Researcher: The target is the ribonuclease P protein component from Anaplasma.

Target sequence: MRLRGVVTLKKRREFSHARFSGRSASSGGLLLQAVEDPAGPSGSAGLVRVGFTVSKKSGNSVVRNRIRRRLRVVAQDVISASAARGFCYVFVSSSRLSYAKVSDLRSSLVSCLKRLKLYTPASD

Starting minibinder: SYILRLYKIYKELKKQGKSKDEIRKAFLKVLKKYEPELSEDELMFLANLLVDYFNDDLFDFDQ

A model of the two together, with the target as the first chain:
Amino acid sequence: MRLRGVVTLKKRREFSHARFSGRSASSGGLLLQAVEDPAGPSGSAGLVRVGFTVSKKSGNSVVRNRIRRRLRVVAQDVISASAARGFCYVFVSSSRLSYAKVSDLRSSLVSCLKRLKLYTPASD
Amino acid sequence: SYILRLYKIYKELKKQGKSKDEIRKAFLKVLKKYEPELSEDELMFLANLLVDYFNDDLFDFDQ
């Protein structure tokens, strides 16, 4: 499924790059990682790149797919509108997010972005 | 990034034959320094997550 306003990471090494070279913040059971995009702010036609990493300990495939769907909604809403360009963002989640509401995930993501100094809402 | 620092600690303690619990305790000490605004519950949760994070077999990576 394509995400509106963002582009997904394509290769495992991009996840590793964010993991080891990026900055991290955690809030509400979400761990957000951000790393400078090697292609720069214009690399994906100016779109921000995102990746999703979900712990297998979060549950069965149904539970893990629900977490992914909710994270994708939150990413489309927040990252495209309010996250600094020129970065890749990786969402790392676990069982604590299995029953989190979309509104809770949004708040956690905004908190992470603010703590990383990457929150740049255009219309506020 | 403190994640890279944790990875180095993880590798060293695994080489020494330390248990997952021992590694988690070491992670907690580091996380208290780098995430001072997190509650004790949040720090314990994050330490548990990160002990597993360096084993790629325990995670789905969606592209």
């Amino acid at each position: 499924m394509r995400l509106r306003g963002v582009v997904t990471l394509k290769k495992r090494r991009e996840f590793s790059h964010a993991r080891f070279s990026g900055r991290s913040a955690s809030s509400g059971g979400l761990l957000l990682q951000a790393v400078e995009d090697p292609a720069g702010p214009s690399g994906s036609a100016g779109l921000v790149r995102v990746g999703f990493t979900v712990s297998k300990k979060s549950g069965n495939s149904v539970v893990r797919n629900r977490i992914r769907r909710r994270l994708r909604v939150v990413a489309q809403d927040v990252i495209s509108a309010s996250a600094a360009r020129g970065f890749c963002y990786v969402f790392v989640s676990s069982s604590r997010l299995s029953y989190a509401k979309v509104s809770d995930l949004r708040s956690s993501l905004v908190s992470c972005l603010k703590r990383l100094k990457l929150y740049t809402p255009a219309s506020d | 990034s403190y994640i890279l620092r944790l990875y180095k600690i993880y590798k060293e303690l695994k080489k020494q034959g330390k248990s997952k619990d021992e590694i988690r305790k070491a992670f907690l000490k580091v996380l208290k320094k780098y995430e001072p605004e997190l509650s004790e519950d949040e720090l314990m949760f994050l330490a548990n997550l990160l002990v597993d994070y360096f084993n790629d077999d325990l995670f789905d990576f969606d592209q």

Modeller: Every structure and binding outcome here is predicted, and none is measured.

Researcher: Does the binder attach better after Asp60Trp?

Modeller: No, it is predicted to attach far less well. Asp60, in the binder's short strand, pairs its backbone with target Val54, rests against Lys56 and forms salt bridges with Arg64 and Arg68. Tryptophan gives these up and lies against target Lys11, Arg12, Phe15 and Thr53. That packing probably cannot replace the strand pairing and charge complementarity, so Asp60 stays.

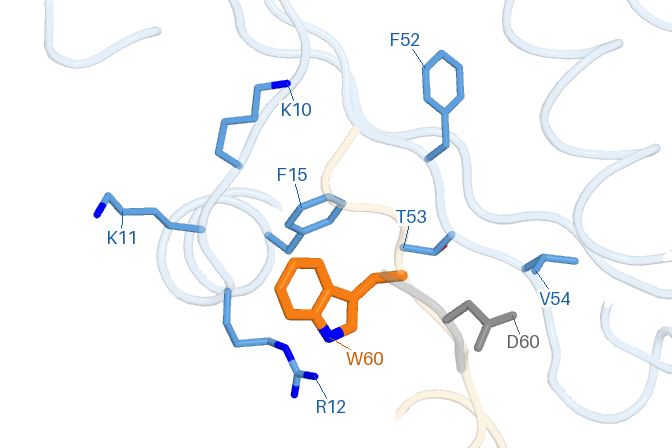
Asp60Trp near target Lys11, Arg12, Phe15 and Val54, with the old side chain gray, the new one orange and target residues blue. Here and below, any dashes link polar atoms that lie close in one sampled model; some don't hold up in repeat predictions, and the text doesn't count them.

Researcher: Weaker or stronger: the binder with Glu42Asp?

Modeller: Neither, by prediction. Glu42, in the binder's third helix, only grazes target Gly28. Aspartate gains a salt bridge with target Arg96, but binder Asp41 loses its own to that arginine, and binder Asp62 loses its bridge to target Arg72. The changes seem to cancel, and Glu42 stays.

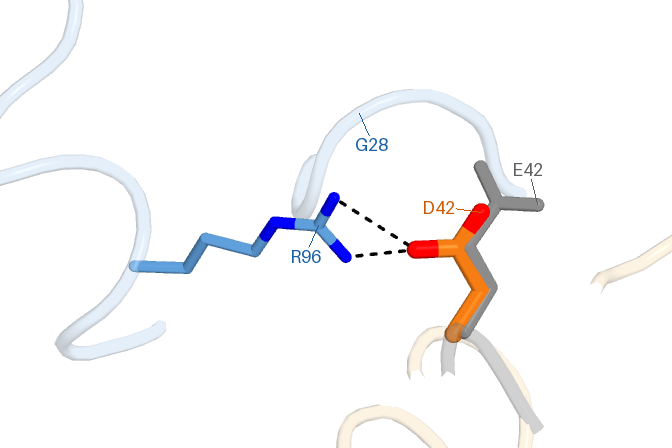
Glu42Asp with target Gly28 and Arg96.

Researcher: Would ordering Leu50Tyr give me a better binder?

Modeller: No, an equivalent one is expected. Leu50, in the same helix, just reaches target Leu31, while the larger tyrosine packs against it. Binder Leu4 also gains target Phe20, but binder Ser1, Leu46 and Tyr53 lose contacts with target Gly22, Ser26 and Gln33, respectively. This looks like an even trade, and it is not adopted.

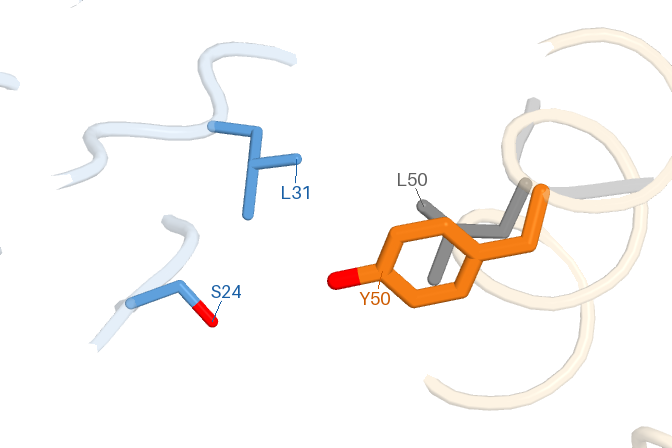
Leu50Tyr with target Ser24 and Leu31.

Researcher: Is Phe54Pro a help, a hindrance or neither?

Modeller: Neither, really, as modelled. Phe54, in the loop after the binder's third helix, lies against target Arg19 and Phe20, whereas proline makes no lasting contact. The contacts don't explain why that loss is tolerated. Phe54 stays.

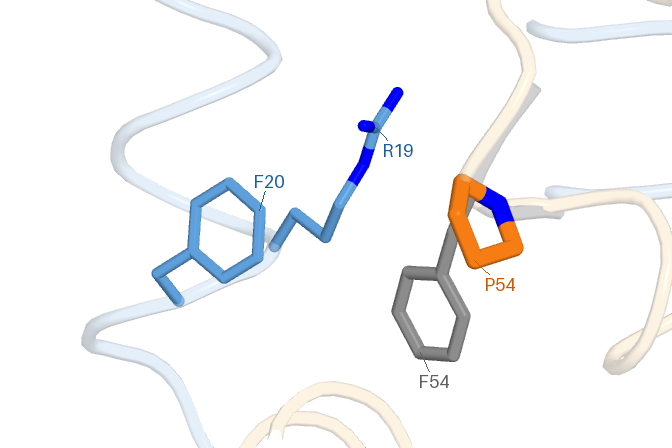
Phe54Pro with target Arg19 and Phe20.

Researcher: Would Glu37Gln be preferred over the best design so far?

Modeller: Yes, it is predicted to bind better. Glu37, in the loop before the binder's third helix, only brushes target Arg115, while glutamine packs against it. Binder Leu49 gains target Ser94, and binder Phe45 loses target Gly29. Binder Glu35 already pairs with that arginine's charge, so a neutral polar neighbour may settle there more easily than another acid. Gln37 is carried forward.

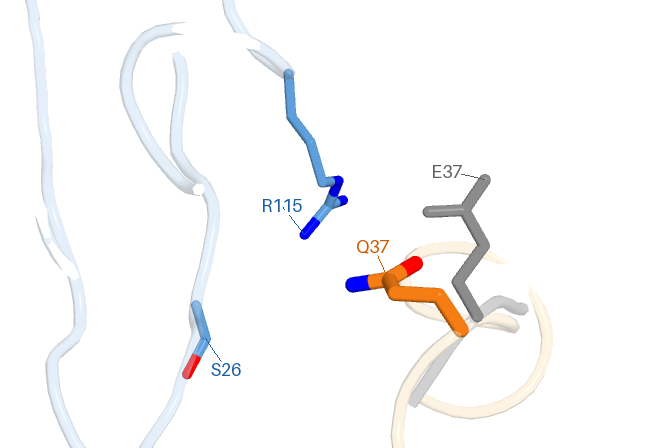
Glu37Gln with target Ser26 and Arg115.

Researcher: Suppose Phe59Met is added. Does the binder become poorer?

Modeller: Yes, poorer in the prediction. Both side chains pack from the binder's strand against target Thr53 and Ser55. Among other shifts, binder Phe54 loses target Phe20 and binder Tyr53 gains a hydrogen bond to target Arg19. A rigid ring may cover this surface better than flexible methionine. Phe59 stays.

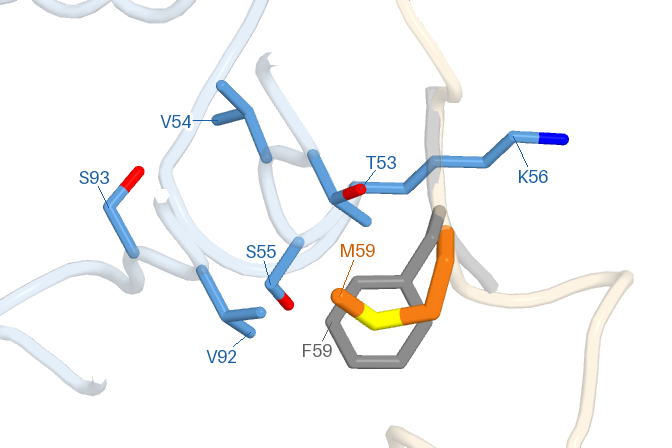
Phe59Met with target Thr53, Val54, Ser55 and Val92.

Researcher: Does the binder attach better after Asp57Leu?

Modeller: No, it is computed to attach less well. The backbone of binder Asp57, in the loop before the strand, hydrogen-bonds to target Lys56. Leucine instead leans on target Arg19, and the binder shifts position. Despite some new contacts, binder Asp41 loses its bridge to target Arg96 and binder Tyr53 its packing with target Gln33. A hydrophobic side chain may pull this loop out of place, and Asp57 stays.

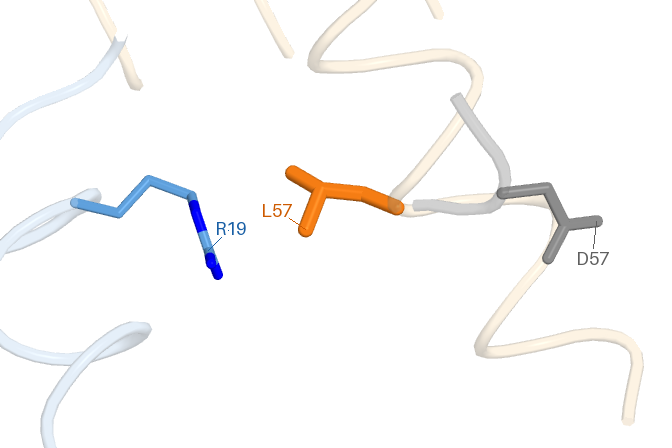
Asp57Leu with target Arg19, the old binder overlaid on the new pose.

Researcher: Weaker or stronger with Tyr53Trp?

Modeller: Weaker, by prediction. From the end of the binder's third helix, either ring packs against target Arg19, Gln33 and Val92. Only tyrosine also hydrogen-bonds to that glutamine and, through its backbone, to that arginine. Binder Ser1, Tyr2 and Glu35 lose contacts too. Tyrosine's size and hydroxyl probably suit this partly polar site, and it stays.

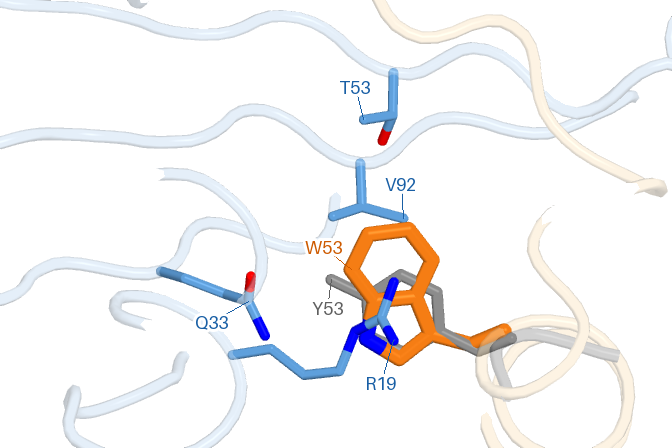
Tyr53Trp with target Arg19, Gln33, Thr53 and Val92.

Researcher: Would ordering Leu58Pro give me a better binder?

Modeller: No, a far worse one is expected. Leu58, just before the binder's strand, shares a backbone hydrogen bond with target Lys56, while proline holds no stable contact. Proline lacks an amide hydrogen and restricts the backbone, which may contribute. Binder Tyr2, Glu35 and Leu49 also lose contacts. Leu58 stays.

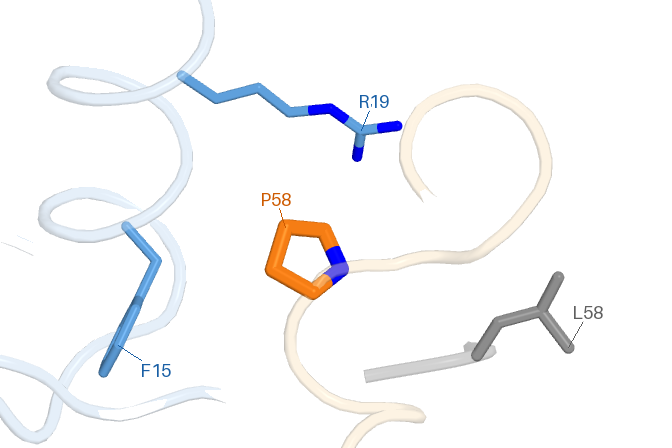
Leu58Pro with target Phe15 and Arg19, the old binder overlaid on the new pose.

Researcher: What is the verdict on Phe45His: help, hindrance or neither?

Modeller: A help, as modelled. Phe45, in the binder's third helix, rests against target Ser94 and Arg96. Histidine lets go of the serine but keeps the arginine packing and adds a hydrogen bond to it. A ring that can accept a hydrogen bond plausibly suits this polar patch better. His45 is carried forward with Gln37.

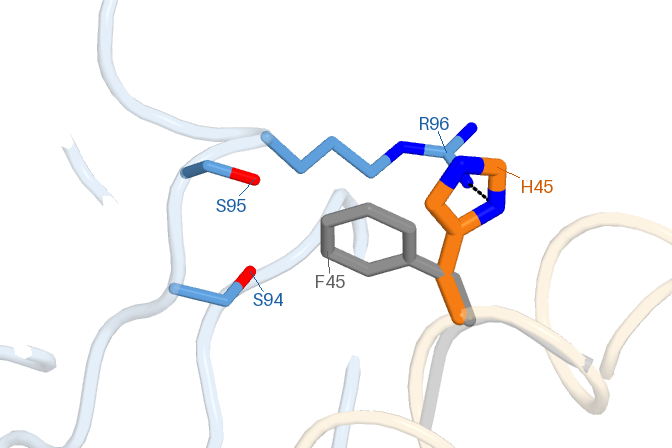
Phe45His with target Ser94, Ser95 and Arg96.

Researcher: Would Phe54Leu be preferred over that design?

Modeller: No, the best design so far is predicted to bind far better, and it stands. Leucine only skims target Arg19 and Phe20, and binder Tyr53 loses its backbone hydrogen bond to that arginine, though the binder's strand gains contacts. Lost packing alone can't explain this, since proline loses it too without a penalty. Loop shape may matter, or the substitutions adopted since that step.

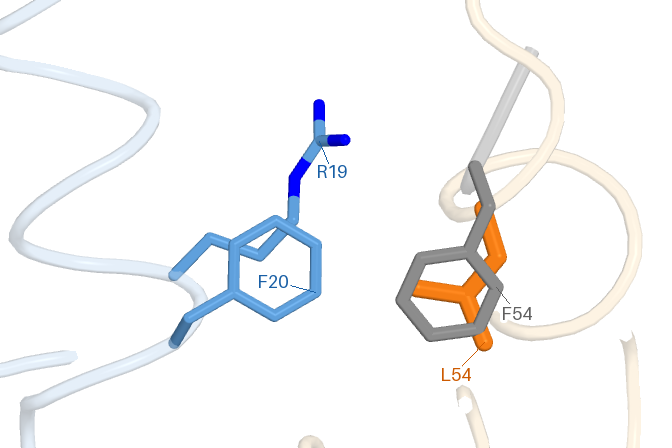
Phe54Leu with target Arg19 and Phe20.

Researcher: Suppose Glu42Asp is present, now alongside Gln37 and His45. Is the binder poorer?

Modeller: No, it is modelled as about as good as before. Glutamate grazes target Gly28 and Arg96, and aspartate again bridges to that arginine, this time with no loss elsewhere. Binder Asp41 and His45 already engage it, so another partner may add little. Glu42 stays.

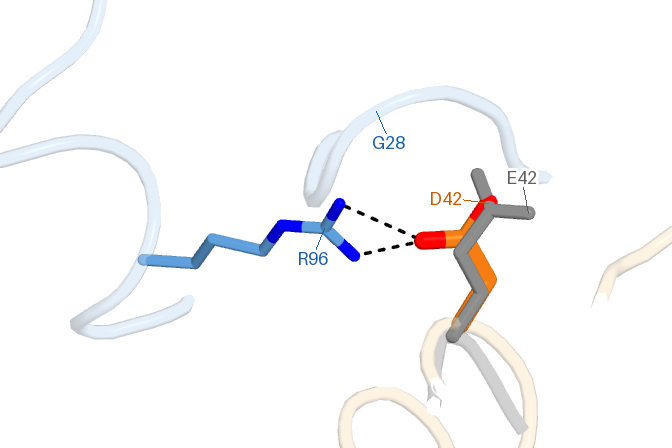
Glu42Asp with target Gly28 and Arg96.

Researcher: Does the binder attach better after Leu58Asp?

Modeller: No, far less well in the prediction. The backbone bond to target Lys56 survives, so its loss cannot explain both this result and proline's. Despite gains elsewhere, binder Glu35, Tyr53 and Phe54 lose contacts with target Ser26, Arg19 and Phe20, respectively. Leucine's side chain may help shape the loop, and it stays.

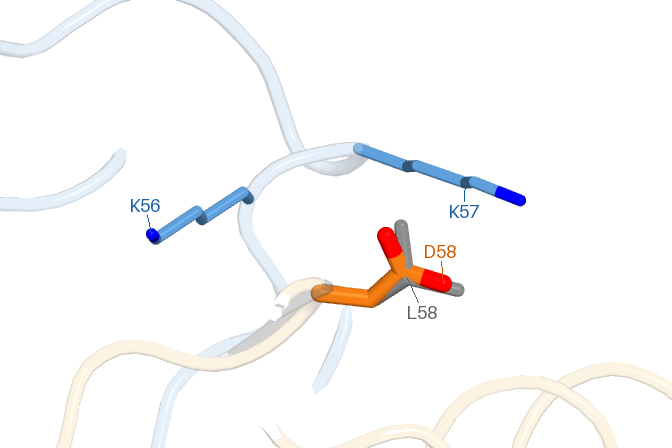
Leu58Asp with target Lys56 and Lys57.

Researcher: Weaker or stronger with Asp62Asn?

Modeller: Neither, as computed. Asp62, in the binder's tail, pairs its backbone with target Phe52, packs against Phe52 and Arg68, and bridges to Arg72. Asparagine keeps the pairing and loses the salt bridge, but hydrogen-bonds to target Leu9 and Phe52, touches Phe15 and reaches Arg72 through its backbone. These contacts apparently compensate. Asp62 stays.

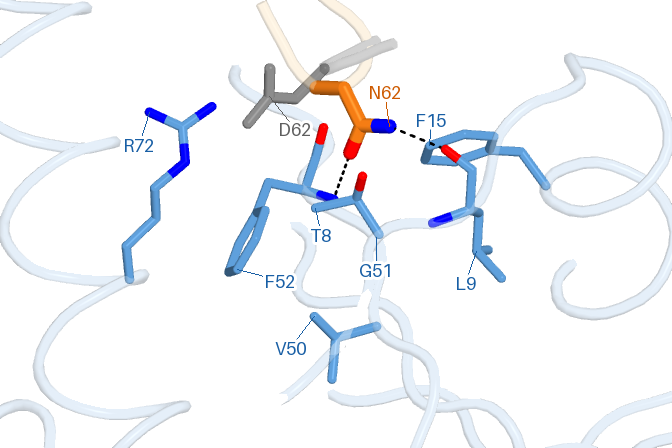
Asp62Asn with target Leu9, Phe15, Phe52 and Arg72.

Researcher: Would ordering Lys18Arg give me a better binder?

Modeller: No, an equivalent one is expected. Neither residue makes lasting contact with the target from this binder loop, and the charge is unchanged. Lys18 stays.

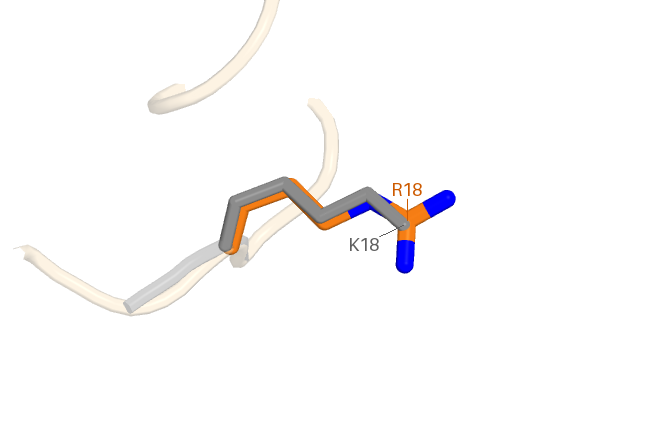
Lys18Arg, with no target residue near enough to draw.

Researcher: Is Asp41Asn a help, a hindrance or neither?

Modeller: Neither, by prediction. Asp41, in the binder's third helix, bridges to target Arg96, while asparagine finds no steady partner. The bridge appears dispensable, perhaps because binder His45 still holds that arginine. Asp41 stays.

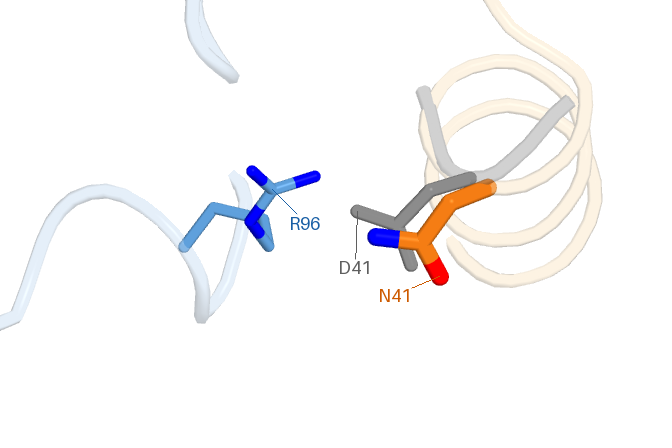
Asp41Asn with target Arg96.

Researcher: Which design is best overall?

Modeller: Glu37Gln+Phe45His, which is predicted to bind far better than the start, with a confidently modelled interface.

Its sequence: SYILRLYKIYKELKKQGKSKDEIRKAFLKVLKKYEPQLSEDELMHLANLLVDYFNDDLFDFDQ

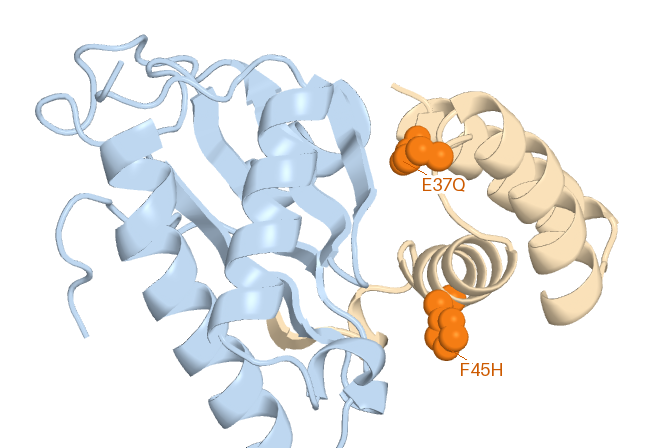
The final complex, with the target pale blue, the binder pale orange and the Glu37Gln+Phe45His side chains as orange spheres.

Researcher: What does this target want from a binder?

Modeller: The predictions favor a binder tail that pairs its backbone with target Phe52, Val54 and Lys56. Along that tail they prefer aspartate at 57, leucine at 58, phenylalanine at 59, and aspartate at 60 facing target Arg64 and Arg68. Elsewhere on the binder they favor polar side chains that also pack: Tyr53 at target Gln33, His45 at target Arg96 and Gln37 at target Arg115. Binder Asp56 and Phe61 also sit in the interface, but no step tests them.

The substitutions to avoid in the binder are tryptophan at 53 or 60, leucine at 54 or 57, proline or aspartate at 58, and methionine at 59. Although the site is rich in arginine, charge alone is a poor guide: adding a salt bridge at binder position 42, or removing one at 41 or 62, leaves predicted binding about the same.